Q: The target is tissue inhibitor of metalloproteinase: MKNQFLKKILLLTTMLISFNSFACECITYAVVDGKSHKELKLEASFEYATIIFYGNYIGNGKFESIKIYRGKKMLLNKKLIEEKDVRTNCDYYFEKNKKYLVFGKIDENGKLQTSVCLSNSQIDNKSELKFVKKYLKK

The starting nanobody is: QVQLVESGGGLVQPGGSLRLSCAASGFTFSDSHMTWVRQAPGKGPEWIAVIWRSGRILRTDSTKGRFTISRDNAKNTLYLQMTSLKPEDTALYYCAKLAGGQGYIDYRGPGTQVTVSS

Predicted starting complex, target first:
């Protein structure tokens, strides 16, 4: 009884540790030159991403692009952008009928890959995106 | 198979210097973004610095003046030059590779121990 209980606790702990060990590991940026983690993550997202766009998530892994800021050629200038099919613990969750600024890359199958480690954000109005041009000059 | 192997740690007195190395294999090093992280006993991981494939760097304010990240793409090696070491720098230091275009840590080494003590 006691050994089986301890085995079950150890198994749960091992599964939780293993799950957390395979959880998405993002850099937790410290404050740098007065910039917060949030601002530094945004700066880093512009360094990581080969695809940056603003679009409406219409469900089933599909975006209707409104503006492509980086990677028009890789997207073949298409209005419909599709997420990869395979889900991981690093995937960002998008809500249907919400508009997002999205950072990521296009894989070999033409599918969008992104993650929670990038500064994907729900943006209701395109006017809130004026700052993007400042970061793109880099 | 991706491998990252750190070296250069050890016991050093306060005020001393060390250079940590991270030998990389199994991927195209020059296309990668690399980072150093440390973990002190009983504490969570603390990010130190990142160097992007472009060569741009960002480093934490707490070590900014004393620690310098660099890379040698010809030798597939990442470096951390540490100077003016303090006892609070005592930690396991490991390098890590970031997934291109996605920004998460996808591989890390076992780390090298740095101990700063009189």

A: Every structure and binding outcome here is a prediction, with no measurements behind it.

Q: Numbering each chain sequentially, nanobody Gln102 in CDR3 rests against target Lys105 and Gln113, and its backbone hydrogen-bonds to Ser115. Is Gln102Leu likely to strengthen binding?

A: Yes, likely. Leucine keeps those contacts and adds target Thr114, perhaps because it suits the nonpolar parts of these side chains. This mutant becomes the parent sequence, on which further swaps are made.

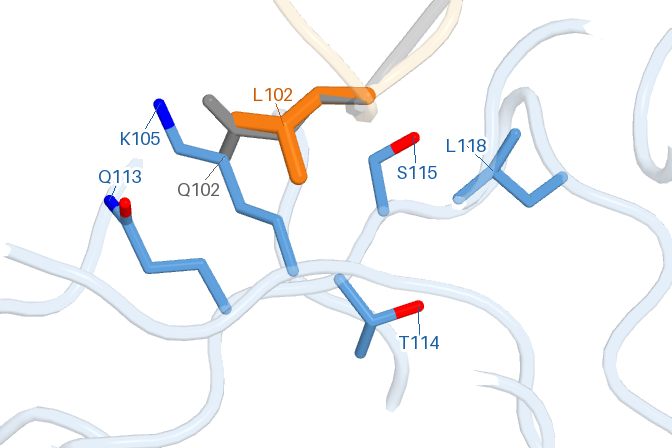
Gln102Leu, with the old side chain gray, the new one orange, and target Lys105, Gln113, Thr114 and Ser115 blue. Throughout, dashed lines are the polar contacts of just the one model drawn; only those that persist from model to model count as bonds in the text.

Q: Gly103 in CDR3 only grazes target Ile27, Tyr48, Cys117 and Leu118. What is the expected outcome of Gly103Trp?

A: Probably much weaker binding. The nanobody can no longer be placed reliably, which suggests there is no room for so large a ring.

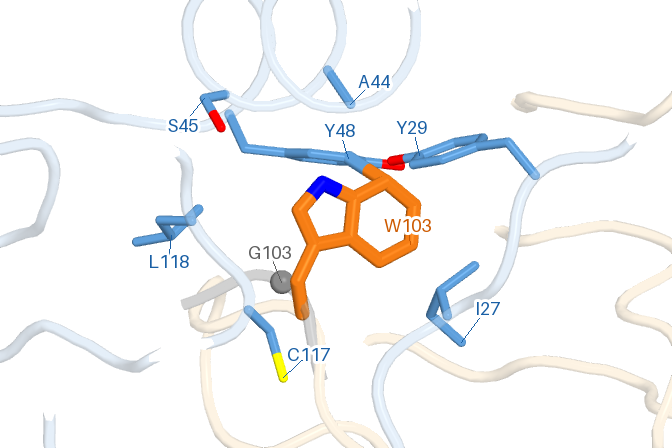
Gly103Trp among target Ile27, Tyr48, Cys117 and Leu118.

Q: I only want swaps that improve binding. Trp52 in CDR2 lies against Ala44, Glu47 and Tyr48 on a target helix. Does Trp52Phe qualify?

A: It does; predicted binding goes up, and the swap joins the parent sequence. Phenylalanine touches the same residues, and its smaller ring may fit the helix better. The gain comes even though nanobody Leu58 loses target Tyr29 and Leu40, and nanobody Arg108 loses its salt bridge to target Glu25.

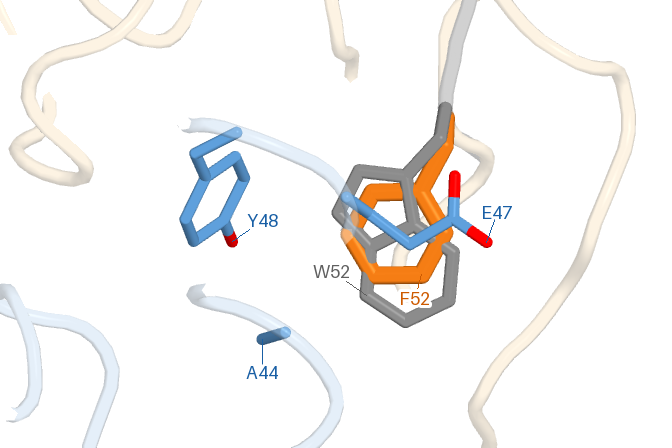
Trp52Phe beside target Ala44, Glu47 and Tyr48.

Q: Arg59 in CDR2 has no lasting contact with the target. Is Arg59His favorable?

A: It is predicted to be neutral, so arginine stays. Histidine merely brushes target Val32, and the position seems peripheral.

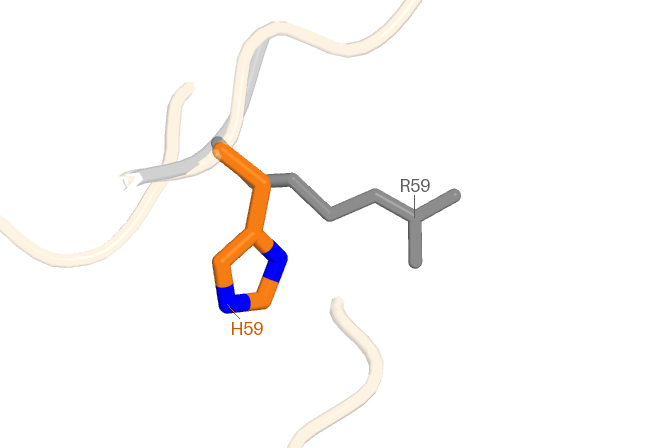
Arg59His, with no target residue near enough to draw.

Q: Ile105 in CDR3 sits against target Glu25, and their backbones share a hydrogen bond. Is Ile105His likely to strengthen binding?

A: No, it probably weakens it greatly. Histidine still touches Glu25, but the backbone bond goes and the nanobody shifts. Its Phe52 and Leu98 leave target Tyr48, and new hydrogen bonds from CDR3 apparently cannot compensate. Isoleucine's branched shape may hold the loop in register.

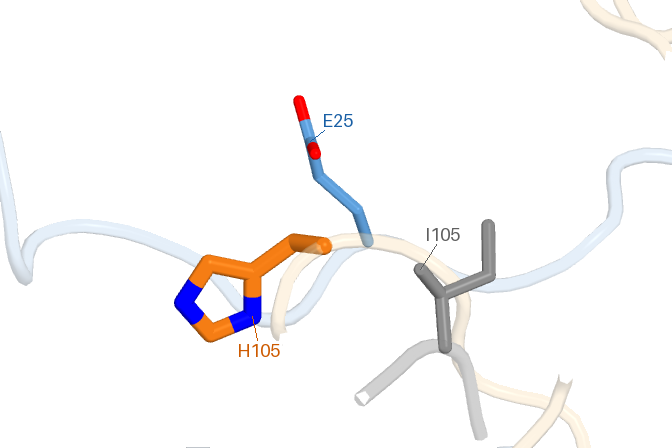
Ile105His near target Glu25, with the binders superposed.

Q: In CDR2, Arg56 forms salt bridges with target Glu43 and Glu47, while Leu58 touches target Ala44. What should Arg56Ile with Leu58Lys do?

A: Probably diminish binding. Ile56 touches Glu47 without either bridge, Lys58 pairs with Glu43, and nanobody Thr35 loses target Ile27. The cost could lie in the lost bridges or in putting charge on a nonpolar spot; this mutant cannot separate them.

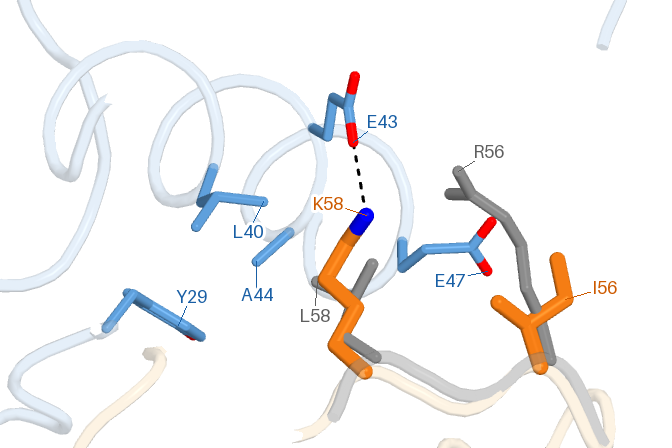
Arg56Ile and Leu58Lys with target Glu43, Ala44 and Glu47.

Q: Leu98 in CDR3 contacts target Ile27 and Tyr48. Does Leu98Phe qualify as an improvement?

A: It doesn't; modelled binding is flat, and leucine stays. Phenylalanine meets the same residues, so this patch seems to tolerate different hydrophobic shapes.

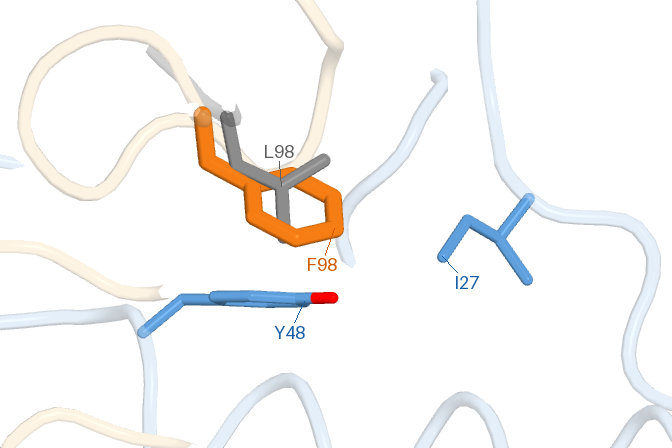
Leu98Phe beside target Ile27 and Tyr48.

Q: Nanobody Phe52 covers target Ala44, Glu47 and Tyr48. Is Phe52Met a favorable change?

A: No, the prediction is strongly unfavorable, and no dependable binding arrangement emerges. Methionine is hydrophobic but flexible, so the helix may need the flat ring that both phenylalanine and tryptophan offer.

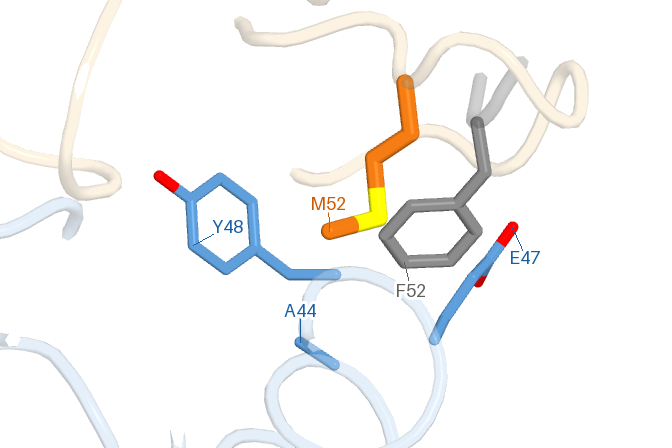
Phe52Met with target Ala44, Glu47 and Tyr48.

Q: Nanobody Gly103 skims target Cys26, Ile27, Tyr48, Cys117 and Leu118. Is Gly103Glu likely to help binding?

A: No, it probably weakens it severely. As with tryptophan, the nanobody's placement becomes uncertain. Two such different side chains point to a lack of space, or to a backbone shape that needs glycine.

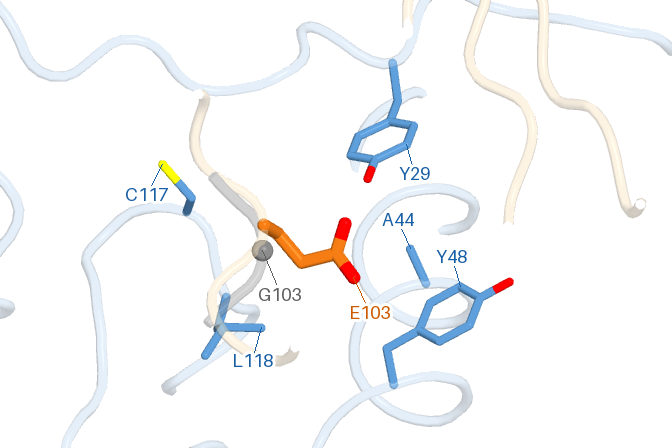
Gly103Glu among target Tyr29, Tyr48, Cys117 and Leu118.

Q: In CDR2, Ser54 hydrogen-bonds to target Glu47, and Leu58 rests on target Ala44. What is expected from Ser54Arg with Leu58Arg?

A: Probably greatly diminished binding. Arg54 finds no stable partner, while Arg58 trades Ala44 for a salt bridge to target Glu43. Matching the helix's negative charge seems insufficient, though neither swap can be blamed alone.

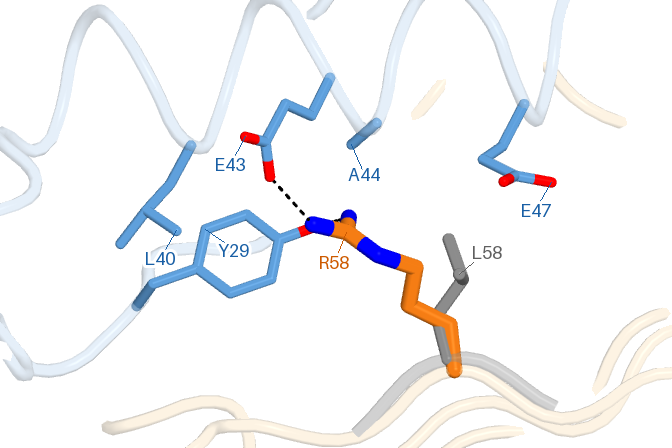
Leu58Arg near target Glu43, Ala44 and Glu47, with the binders superposed.

Q: Nanobody Ile105 has its packing and backbone bond with target Glu25. Does Ile105Tyr count as a gain?

A: It doesn't; predicted binding falls steeply. Tyrosine holds no consistent contact and the nanobody moves, parting its Trp47 from target Tyr29 and breaking its Arg56 bridge to target Glu47. As with histidine, the new shape may disturb the backbone pairing.

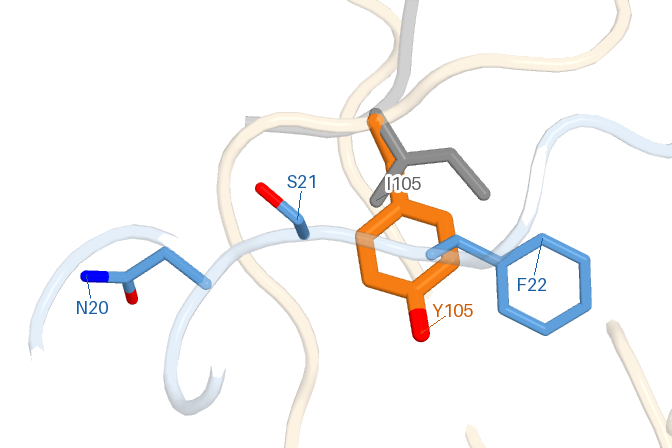
Ile105Tyr near target Asn20, Ser21 and Phe22, with the binders superposed.

Q: Nanobody Leu58 touches target Ala44. Is Leu58His favorable by itself?

A: No, it is predicted to be very unfavorable. Yet histidine reaches target Tyr29, Leu40, Glu43 and Ala44 and hydrogen-bonds to Glu43, so the contacts don't explain the loss. Partly burying a polar group may be costly, which would also fit the mutants carrying lysine or arginine here.

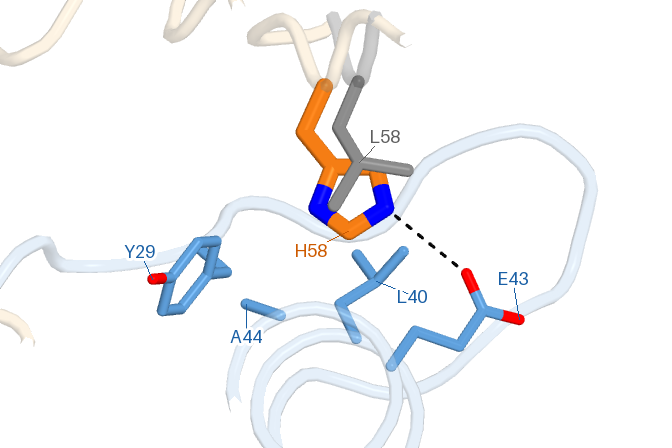
Leu58His among target Tyr29, Leu40, Glu43 and Ala44.

Q: His33 in CDR1 leans on target Tyr48, and Gly101 in CDR3 grazes target Tyr48, Ala49, Gly104 and Leu118. Is His33Asn with Gly101Tyr likely to strengthen binding?

A: No, it probably weakens it. Asn33 still meets Tyr48, Tyr101 makes only glancing contacts, and nanobody Gly100 loses its backbone hydrogen bond to target Lys105. Losing either histidine's ring or glycine's flexibility could be responsible.

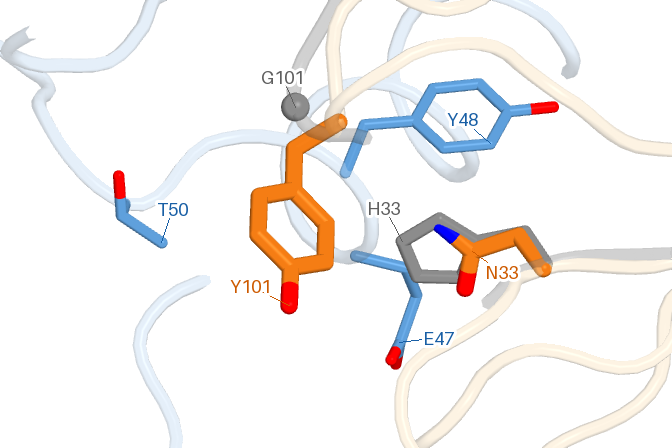
His33Asn and Gly101Tyr with target Glu47, Tyr48 and Thr50.

Q: Thr35 in CDR1 sits against target Ile27. What is the expected outcome of Thr35Ile?

A: Probably far weaker binding. Isoleucine keeps that contact, and nanobody Trp47 and Arg108 even gain polar contacts with target Thr28 and Glu25, respectively. None of this explains the drop, though the site may be too tight for a larger residue.

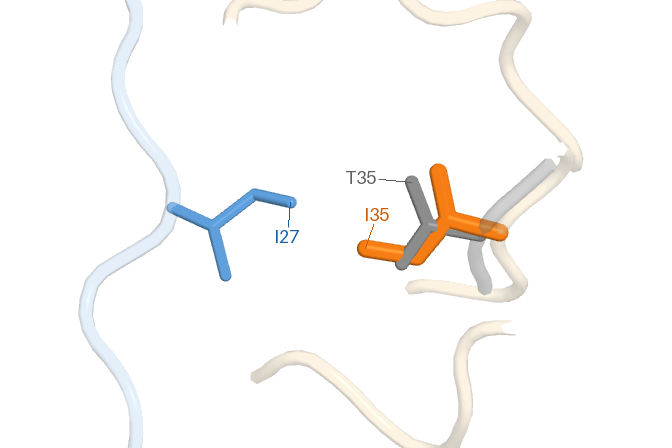
Thr35Ile beside target Ile27.

Q: In CDR3, Leu98 contacts target Ile27 and Tyr48, and Gly100 makes a backbone hydrogen bond to target Lys105. Does Leu98Ile with Gly100Glu qualify as an improvement?

A: It does; computed binding goes up, and both swaps enter the parent sequence. Ile98 keeps the same partners, while Glu100 loses the hydrogen bond and only brushes Lys105. A better hydrophobic fit or a loose charge attraction might help, but neither swap is isolated.

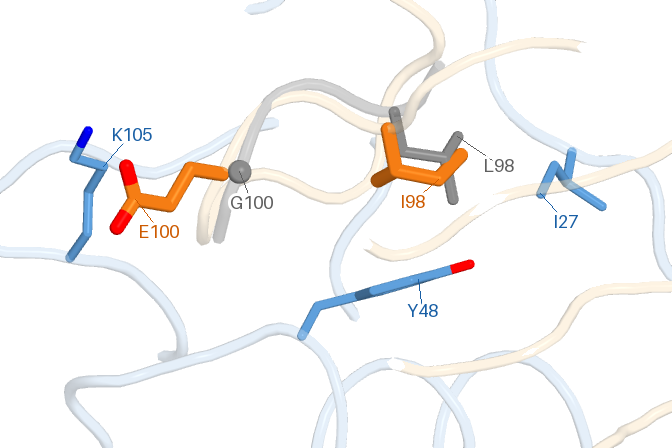
Leu98Ile and Gly100Glu with target Ile27, Tyr48 and Lys105.

Q: Nanobody Arg56 pairs with target Glu43 and Glu47 and lies along the latter. Is Arg56Asn favorable?

A: It is neutral in the prediction, so arginine stays. Asparagine gives up both salt bridges but touches and hydrogen-bonds to Glu47. The bridges may be worth little, as is common where water competes for the charges.

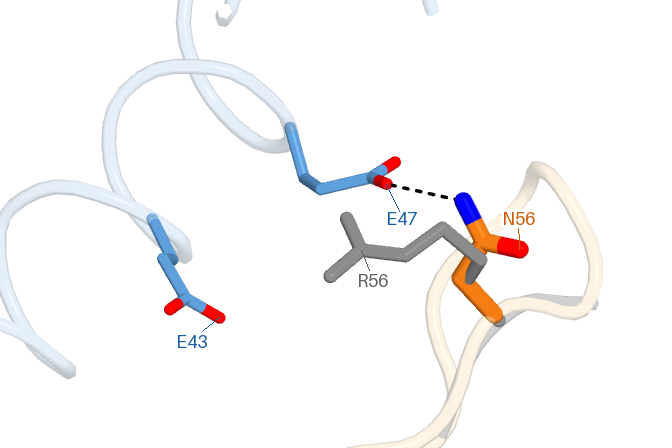
Arg56Asn beside target Glu43 and Glu47.

Q: Nanobody Ile105 still lies against target Glu25, backbone bonded to backbone. Is Ile105Lys likely to strengthen binding?

A: No, it probably weakens it sharply. Lysine touches Glu25 without a salt bridge, and the backbone bond disappears. The nanobody shifts, taking its Phe52 off target Tyr48 and its Leu102 off target Lys105. Shape seems to matter more here than opposite charge.

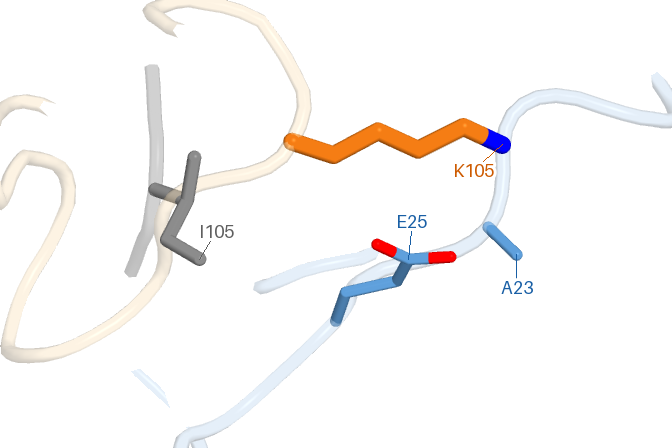
Ile105Lys near target Ala23 and Glu25, with the binders superposed.

Q: Given nanobody Arg56's bridges to target Glu43 and Glu47, what is expected from Arg56Val?

A: Probably unchanged binding, so the parent sequence stands. Valine only rests against Glu47, which apparently suffices. That hints that Leu58Lys was the costlier partner of Arg56Ile, although the parent sequence differed then.

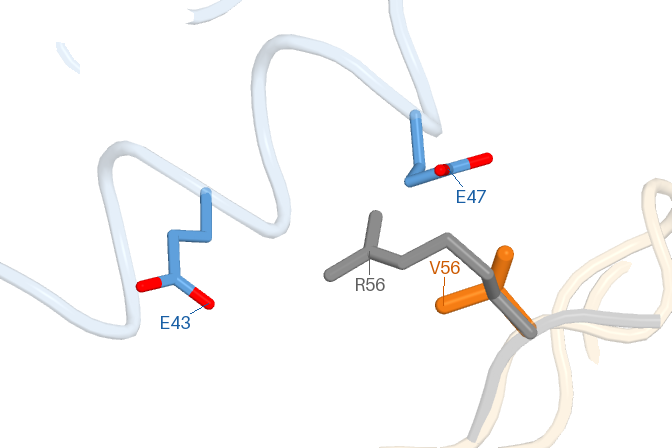
Arg56Val beside target Glu43 and Glu47.

Q: Which design is best overall?

A: The one carrying Trp52Phe, Leu98Ile, Gly100Glu and Gln102Leu. Its interface is confidently modelled, and it is predicted to bind far better than the start: QVQLVESGGGLVQPGGSLRLSCAASGFTFSDSHMTWVRQAPGKGPEWIAVIFRSGRILRTDSTKGRFTISRDNAKNTLYLQMTSLKPEDTALYYCAKIAEGLGYIDYRGPGTQVTVSS

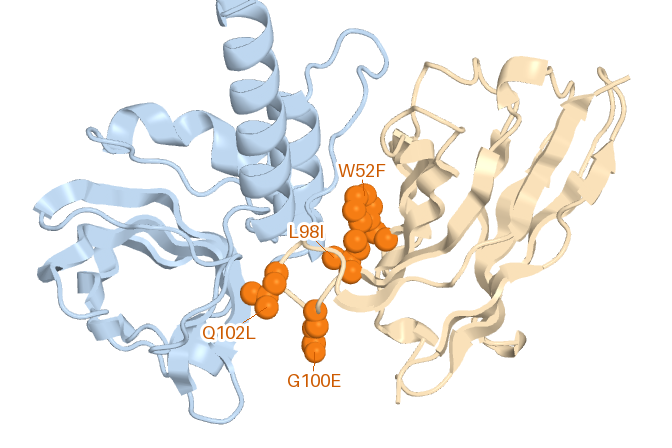
The whole complex, with the target pale blue, the nanobody pale orange and the changed side chains as orange spheres.

Q: What does this target want from a binder?

A: The predictions favor closely fitted, largely hydrophobic cover for target Ile27 and Tyr48, supplied by nanobody His33, Thr35, Trp47, Phe52 and Ile98. Position 52 does best with a compact aromatic ring, while 98 accepts several hydrophobic shapes. In CDR3, they favor leucine at 102 against target Lys105, Gln113 and Thr114, and isoleucine at 105 with its backbone paired to target Glu25. Nanobody Tyr104 and Asp61 also make contact, but no mutant tests them.

They also favor keeping the nanobody's glycine at 103, threonine at 35 and leucine at 58, whereas 56 can be charged, polar or nonpolar. The things to avoid are added bulk at 35 or 103, polar residues at 58, and trading a well-fitting side chain for a positive charge just because a target glutamate is near.